Mutational analysis of an antibody Fv against the chaperone NapD

The starting design is an antibody Fv that sits against the chaperone NapD, from the Terrabacteria group, through CDR-H2, CDR-H3 and CDR-L3. All structures and binding outcomes here are computed, not measured.

Target: MVISSLVVETMPDRTDDVARELALREGVEVHETNGHKIVVTIEADTVDDSHDIASGFIGIEGVTGINLVYANFEDDPTLAEAGTR

Starting design: VH: QVQLQQSGPRLVRPSQTLSLTCAISGDPSSSGIVAWSWIRQSPSRGLEWLGRTYYFLKWFNDYAVSVKSRITVNPDTSRNQFTLQLNSVTPEDTALYYCAREEETEGGGGHLYFDYWGQGTLVTVSS VL: QSALTQPASVSGSPGQSITISCTGTSSGGVNINYVNWYQQHPDKAPKVLLYEASKRPSGVSSRFSGSKSGNTASLTISGLQAEDQADYHCSSGIIFLPTVFGGGTKLTVL

This is the structural model for those sequences.
């Protein structure tokens, strides 16, 4: 289980539409919208799944930036040597 | 602080694989995301970003659409370097190749800029 | 066509101020607050001048400044000097997406 928290930045006139689109995505929860910024969490089984979900946000019309705020990856079963970097 | 030193062949035959290495030295510390990129430059296309590798829980890649099917960028942490492989080259791949470090800006959000560049390697693809 | 548009060339005389623009397209997804500027002398690698539109790394002269308005970032060089003759590139990059460069601007010092 990987839990990631992100802030999605949007064009001014697209924020509500982007928030709606994000909320439809599996594993994605919209928590708050403040101005042109949307706070979301991603819950996925692996880091690869979380990365794929996050990278897909850029395909939403009106997304202009993605901020990674936090990730908890202790429960990812695919990480063999997480500290070898 | 950080120095990037490139190596690799300067002449490659069409259909072969272009391989370049970028050695990293100095103090590479950063407070955010760091990525290792390859860029090329030609008179007809200017600067063209090719791809990056970056560590976020594990190593990931982003690649330019134009080369996505042919490119691999690999980290080599044991030798403190990263590499470019570009398969099936044609004369259109003739360019001056740079490696560079991308660092996250102070505003965060995954926004990147190139703070250090290698010296450049002119690669000619010709029969 | 790049998502960032620069003029192909600009010129100025020593001591003048000049400005180089970098304009994002609305469909390009570029956040102009995060445009970066690079100087490239002939036969040299690019060197960062500004990041995050207007922030200057240590060692870069205060003659180089950045601003933004609307969908355009601007690099201003004050007190123009002969050694400022170079190519100037703007770019924007974000994790998960390809980095984009402007077409470059050749500055000629007359």
């Amino acid at each position: 289980m990987v839990i990631s928290s992100l802030v999605v930045e949007t064009m001014p006139d697209r924020t509500d539409d982007v928030a709606r689109e994000l909320a439809l995505r599996e594993g994605v929860e919209v928590h708050e919208t403040n101005g042109h910024k949307i706070v979301v969490t991603i819950e996925a089984d692996t880091v690869d799944d979380s990365h794929d979900i996050a990278s897909g946000f850029i395909g939403i019309e009106g997304v202009t930036g993605i901020n990674l705020v936090y990730a908890n990856f202790e429960d990812d079963p695919t990480l063999a040597e997480a500290g070898t970097r | 602080q950080v120095q990037l030193q490139q190596s690799g062949p300067r002449l490659v035959r069409p259909s072969q694989t272009l391989s370049l290495t970028c050695a990293i030295s100095g103090d590479p510390s950063s407070s955010g995301i760091v990525a290792w990129s390859w860029i090329r430059q030609s008179p007809s296309r200017g600067l063209e970003w090719l791809g990056r590798t970056y560590y976020f829980l594990k190593w990931f890649n982003d690649y330019a659409v134009s080369v996505k099917s042919r490119i691999t960028v690999n980290p080599d942490t044991s030798r403190n370097q990263f590499t470019l492989q570009l398969n099936s080259v044609t004369p259109e791949d003739t360019a001056l190749y740079y490696c560079a470090r991308e660092e996250e800006t102070e505003g965060g959000g995954g926004h990147l800029y190139f703070d250090y560049w290698g010296q450049g390697t002119l690669v000619t693809v010709s029969s | 066509q790049s998502a960032l548009t620069q003029p192909a060339s600009v010129s100025g005389s020593p001591g003048q101020s000049i400005t180089i623009s970098c304009t994002g397209t609305s469909s390009g997804g570029v956040n102009i607050n995060y445009v970066n500027w690079y100087q490239q002398h002939p036969d040299k690698a690019p060197k960062v001048l500004l990041y995050e539109a207007s922030k200057r790394p240590s060692g870069v002269s205060s003659r180089f400044s950045g601003s933004k308005s609307g969908n355009t970032a601007s690099l201003t060089i004050s007190g123009l000097q002969a050694e400022d003759q170079a190519d100037y590139h703007c770019s924007s990059g974000i994790i998960f997406l390809p980095t984009v460069f402007g077409g470059g601007t050749k500055l000629t010092v007359l």

Heavy- and light-chain residues carry the prefixes H: and L:, and target residues carry none. Numbering is sequential along each chain.

In CDR-H2, H:Tyr54 hydrogen-bonds to the helical His51, H:Phe56 rests on Leu68, and H:Lys58 forms a salt bridge with Asp48, while H:Leu57 and H:Phe60 both meet Val47. In CDR-H3, the H:Gly109 backbone hydrogen-bonds to Asn67 on a target strand. CDR-L3 spans helix and strand through L:Ile94, L:Phe96 and L:Leu97. Each step mutates the parent, the best design so far.

1. Predicted binding after L:L97S is stronger. The CDR-L3 leucine lies against Ile58, which the small, polar serine only grazes in this model. The reduced contact does not explain the gain. The variant becomes the parent.

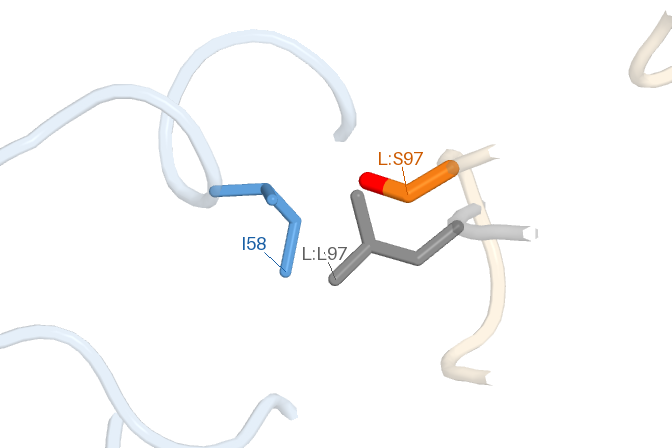
L:L97S beside Ile58, with the old side chain gray, the new one orange and the target's residues blue. Only one of the repeated predictions is pictured each time, with dashes for its possible hydrogen bonds; some don't hold up in repeat predictions, and the text doesn't count them.

2. For the H:L57D variant, the computed affinity declines. Leucine contacts Val47, Ala71 and Phe73, whereas aspartate keeps only a marginal touch on Val47. In this parent, a short, charged side chain seems a poor substitute on that nonpolar patch, and the mutation is set aside.

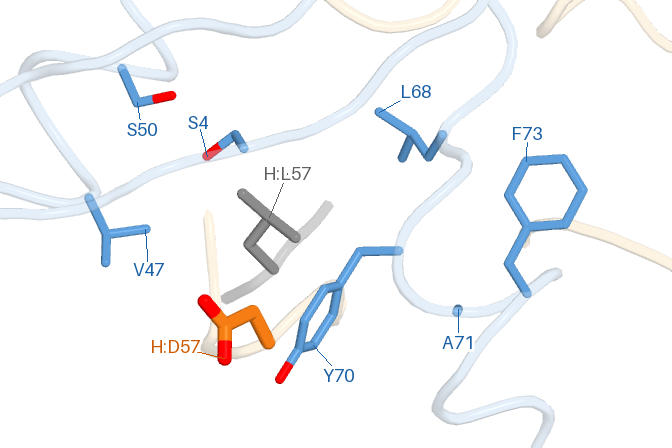
H:L57D with nearby target residues, including Val47, Ala71 and Phe73.

3. Modelled binding strength for H:F60R seems far lower than for the parent. Phenylalanine covers Val47, Asp48 and His51, but the arginine variant cannot be placed reliably on the target. A long, charged side chain probably fits poorly here despite the nearby acid. The parent stands.

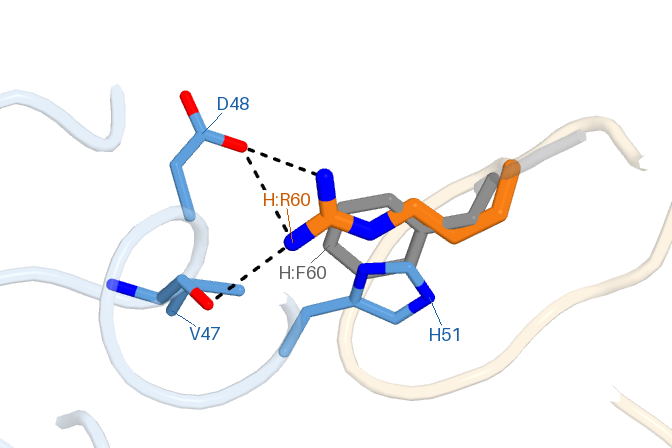
The H:F60R site with Val47, Asp48 and His51.

4. H:F60V appears beneficial to predicted binding. Valine keeps the His51 contact and gives up Val47 and Asp48. The binder shifts, and the framework residue H:Asp62 gains a hydrogen bond to His51, suggesting that the smaller side chain allows better seating on the helix. The mutation is carried forward.

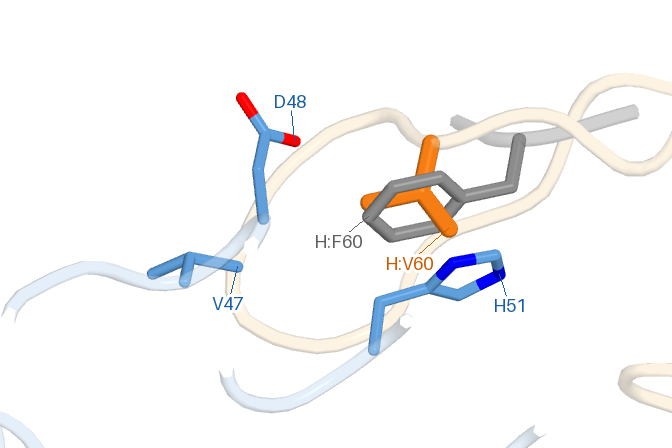
H:F60V with Val47, Asp48 and His51.

5. H:Y54I amounts to a predicted downgrade to binding. Tyrosine hydrogen-bonds to His51, while isoleucine has no polar side-chain group and makes no lasting target contact. Losing that bond is the likely cost, and tyrosine stays.

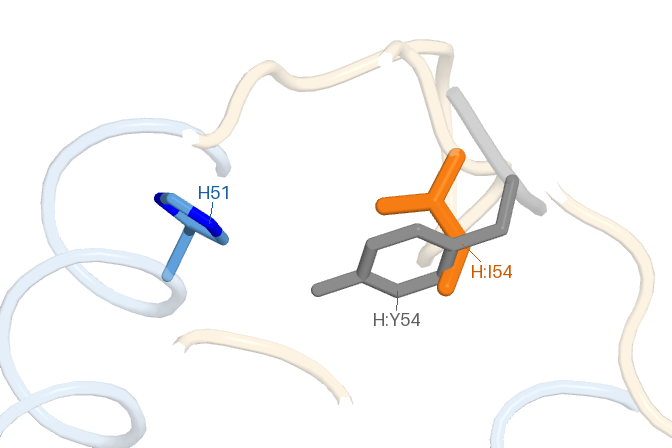
H:Y54I beside His51.

6. Judged against the parent, the L:I94F variant's modelled hold on the target is looser. Isoleucine contacts Ile58, and phenylalanine also reaches Gly65 and Ile66. However, L:Ser97 loses the packing against Ile58 that it has in the current parent. The rigid ring may unsettle its own loop, and it is not kept.

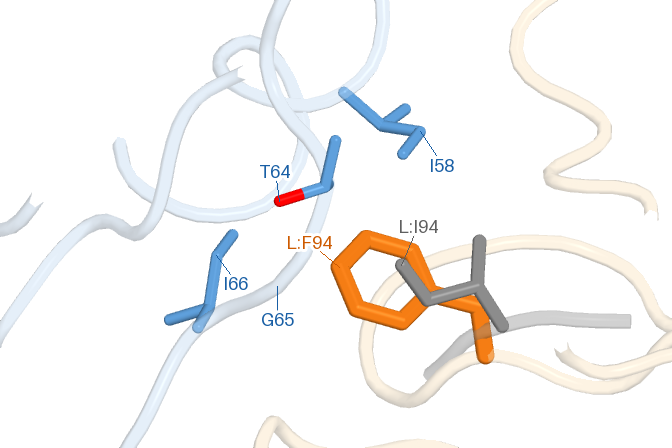
L:I94F with Ile58, Thr64, Gly65 and Ile66.

7. Binding after H:F56T is predicted to be much weaker. Phenylalanine bridges Ser50 and His51 on the helix and Leu68 on the strand. Threonine scarcely reaches Leu68, and the binder moves, suggesting that the large ring anchors CDR-H2 between these elements. Phenylalanine is retained.

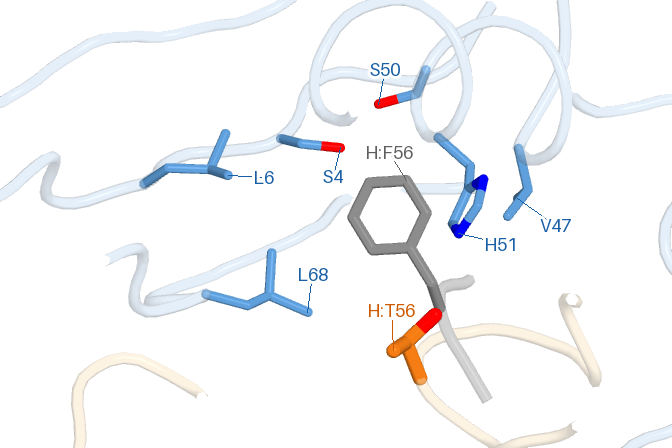
H:F56T among target residues including Ser50, His51 and Leu68.

8. For the H:Y55F/H:G110A variant, the expected affinity declines sharply. In the parent, H:Tyr55 only brushes Leu68, while H:Gly110 bonds backbone to backbone with Ile66. The variant has no dependable binding arrangement and is dropped. An added methyl group could disturb the backbone pairing, but the effects of the two mutations cannot be separated.

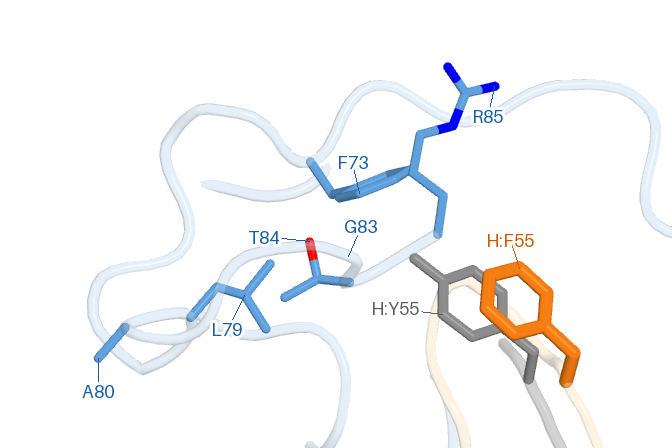
The H:Y55F site with target residues including Phe73, Leu79 and Ala80.

9. Computed binding strength for H:S30R/L:I95V seems lower than for the parent. Neither serine nor arginine at the CDR-H1 position engages the target steadily. L:Ile95 lightly touches Ile58 and Ile66, and the shorter valine grazes only Ile58. These small differences do not clearly explain the decline, and neither mutation is adopted.

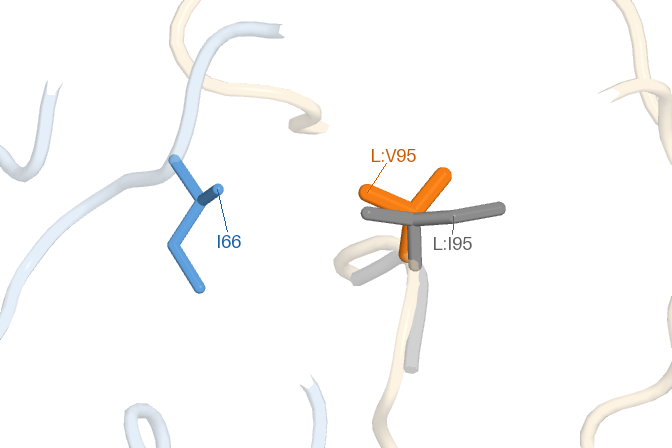
L:I95V beside Ile66.

10. H:V60L appears strongly detrimental to modelled binding. Leucine still meets His51, but the binder repositions: H:Lys58 gains packing against Asp48, and H:Phe56 loses His51. Together with the phenylalanine and arginine results, this suggests that the site prefers a compact side chain. Valine remains.

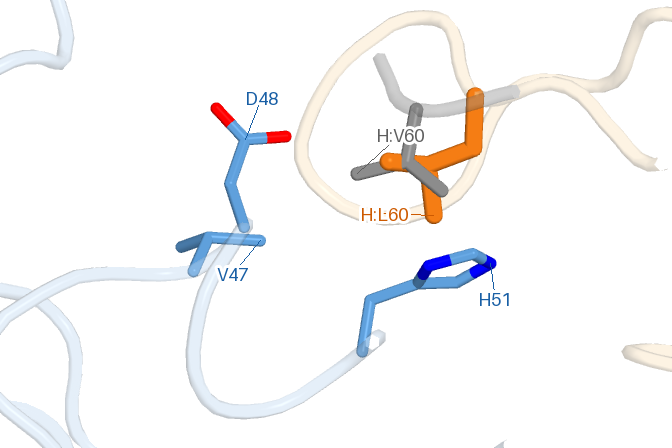
H:V60L with Val47, Asp48 and His51.

11. H:G110I is a large downgrade to predicted binding. Glycine pairs with the Ile66 backbone, whereas the isoleucine variant yields no trustworthy placement. This close approach to the strand probably depends on glycine's small size or backbone freedom. The parent is unchanged.

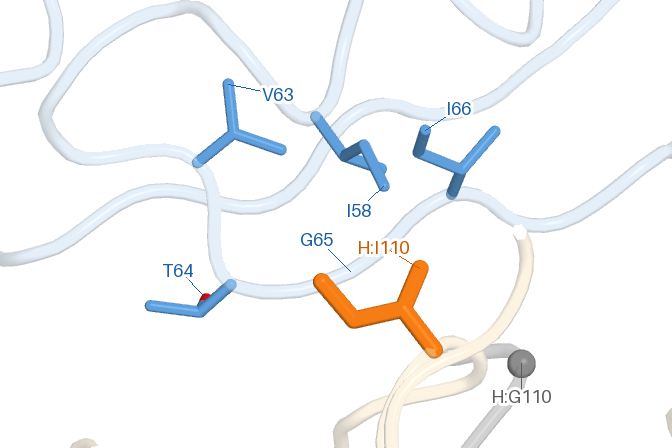
The H:G110I site with Ile58 and Val63 through Ile66.

12. Relative to the parent, the H:G109H variant's computed hold is far looser. Glycine's backbone hydrogen-bonds to both the Ile66 backbone and Asn67. Histidine preserves the Ile66 bond but loses Asn67 as the binder shifts. Its bulk plausibly disturbs the loop's alignment with the strand, and glycine is kept.

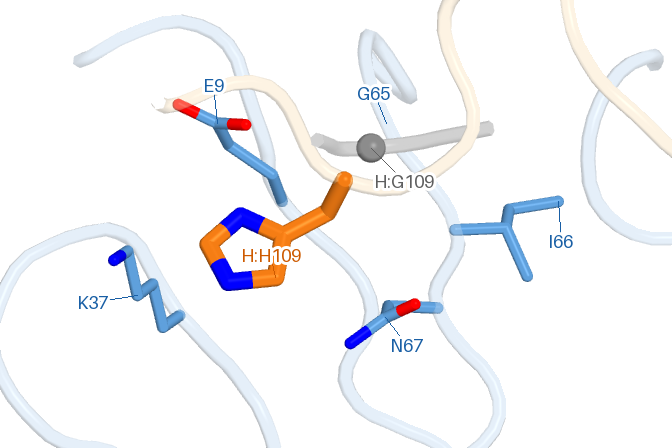
H:G109H with target residues including Gly65, Ile66 and Asn67.

13. Expected binding after H:I33D/H:G110L is much weaker. In the parent, H:Ile33 of CDR-H1 rests on Leu68 and H:Gly110 pairs with Ile66. The variant finds no reliable position and is discarded. Step 11 makes bulk at H:Gly110 a plausible cause, though a charge beside Leu68 may also contribute.

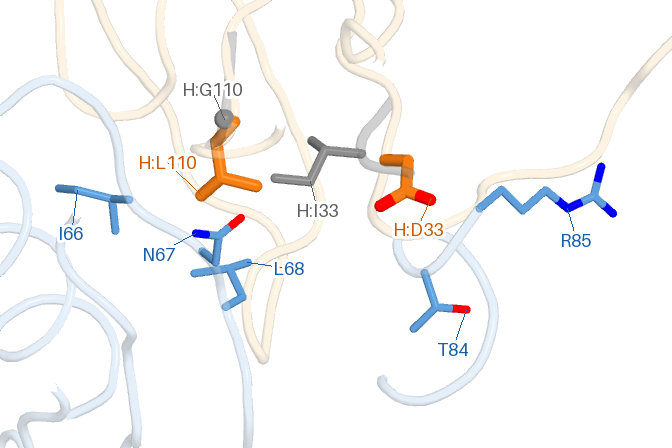
H:I33D/H:G110L laid onto the parent's pose, with target residues including Ile66, Asn67 and Leu68.

14. For the H:G32Y variant, the predicted affinity falls. This CDR-H1 position has no persistent target contact before or after, although H:Lys58 gains contact with Leu79. The contacts do not account for the loss, and the parent stands.

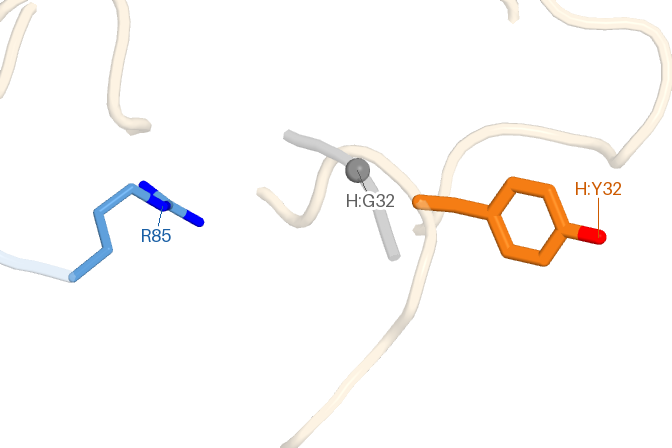
H:G32Y with Arg85.

15. Modelled binding strength for H:G108A seems far below the parent's. Glycine's faint contact with Asn67 disappears, and neighboring H:Gly109 loses its backbone hydrogen bond to that residue. Even a methyl group may therefore reshape this glycine-rich part of CDR-H3. The mutation is rejected.

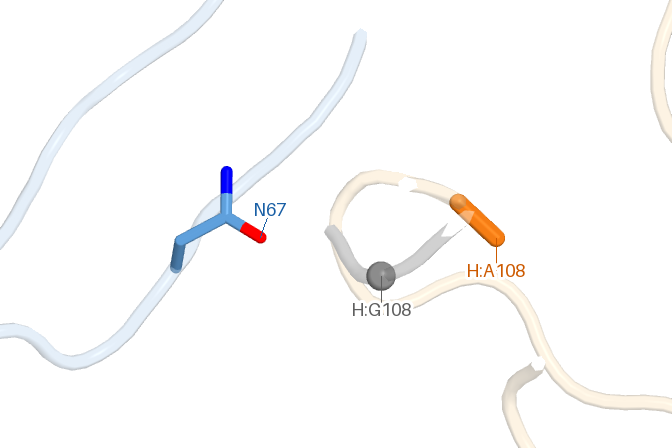
H:G108A beside Asn67.

16. H:Y54H appears detrimental to computed binding. Histidine is aromatic and polar, yet it only skims His51 where tyrosine forms a hydrogen bond. As in step 5, the reach of the tyrosine hydroxyl seems to matter, and tyrosine stays.

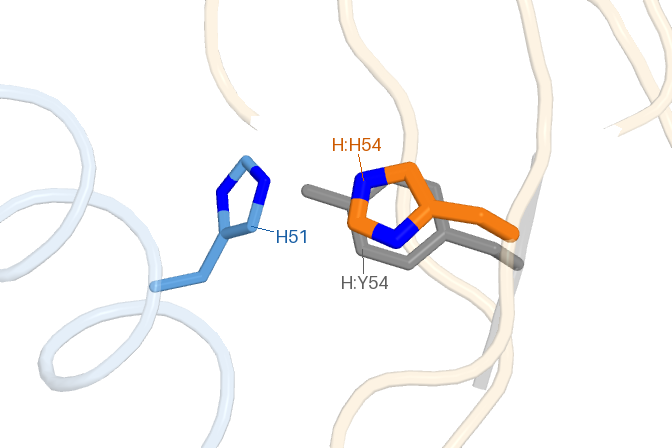
H:Y54H beside His51.

17. H:L57D/L:I94M amounts to a predicted upgrade to binding. H:Asp57 packs against Val47 but gives up Ala71 and Phe73. L:Met94 keeps Ile58 and adds Gly65 and Ile66. Elsewhere, H:Tyr55 gains contact with Asp76, L:Ile95 with Leu68, and L:Phe96 with Ile58. Methionine reaches the same residues as phenylalanine in step 6 while L:Ser97 stays on Ile58, perhaps because a flexible chain fits more easily. H:L57D alone fares worse in an earlier parent, which hints that methionine drives the gain, but neither mutation is isolated in this background. Both are kept.

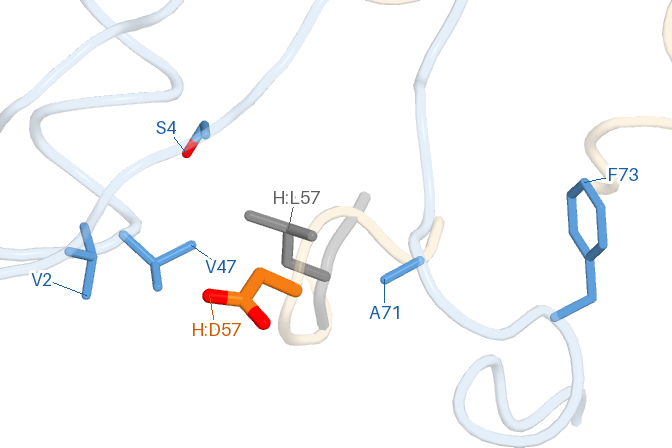
H:L57D with target residues including Val47, Ala71 and Phe73.

The best design is H:L57D/H:F60V/L:I94M/L:L97S. It is predicted to bind far more strongly than the starting design, and its interface is modelled with confidence.

Final design: VH: QVQLQQSGPRLVRPSQTLSLTCAISGDPSSSGIVAWSWIRQSPSRGLEWLGRTYYFDKWVNDYAVSVKSRITVNPDTSRNQFTLQLNSVTPEDTALYYCAREEETEGGGGHLYFDYWGQGTLVTVSS VL: QSALTQPASVSGSPGQSITISCTGTSSGGVNINYVNWYQQHPDKAPKVLLYEASKRPSGVSSRFSGSKSGNTASLTISGLQAEDQADYHCSSGMIFSPTVFGGGTKLTVL

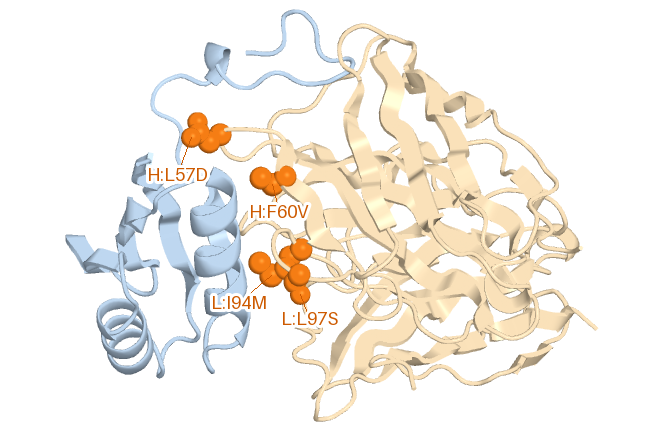
The final complex, with the target pale blue, the binder pale orange and side chains that differ from the start as orange spheres.

On the target's helix, the predictions favor surrounding His51 with hydrogen bonds from H:Tyr54 and H:Asp62, a large ring at H:Phe56 and a compact nonpolar side chain at H:Val60, while the positive H:Lys58 pairs with Asp48. Along the strand, they favor glycines from H:Gly108 through H:Gly110, apparently so that the loop backbone can bond to Ile66 and Asn67.

Across Ile58, Ile66 and Leu68, the favored design supplies nonpolar packing from the flexible L:Met94, L:Ile95 and the aromatic L:Phe96, with the small L:Ser97 alongside. It also gathers H:Trp36, H:Trp59 and heavy-chain framework residues around Leu79, although no step tests these positions.

The predictions disfavor adding side chains to those CDR-H3 glycines, enlarging H:Val60, shrinking H:Phe56, losing the H:Tyr54 hydrogen bond or placing a rigid ring at L:94. Aspartate at H:57 is supported only in the final combination, alongside L:Met94.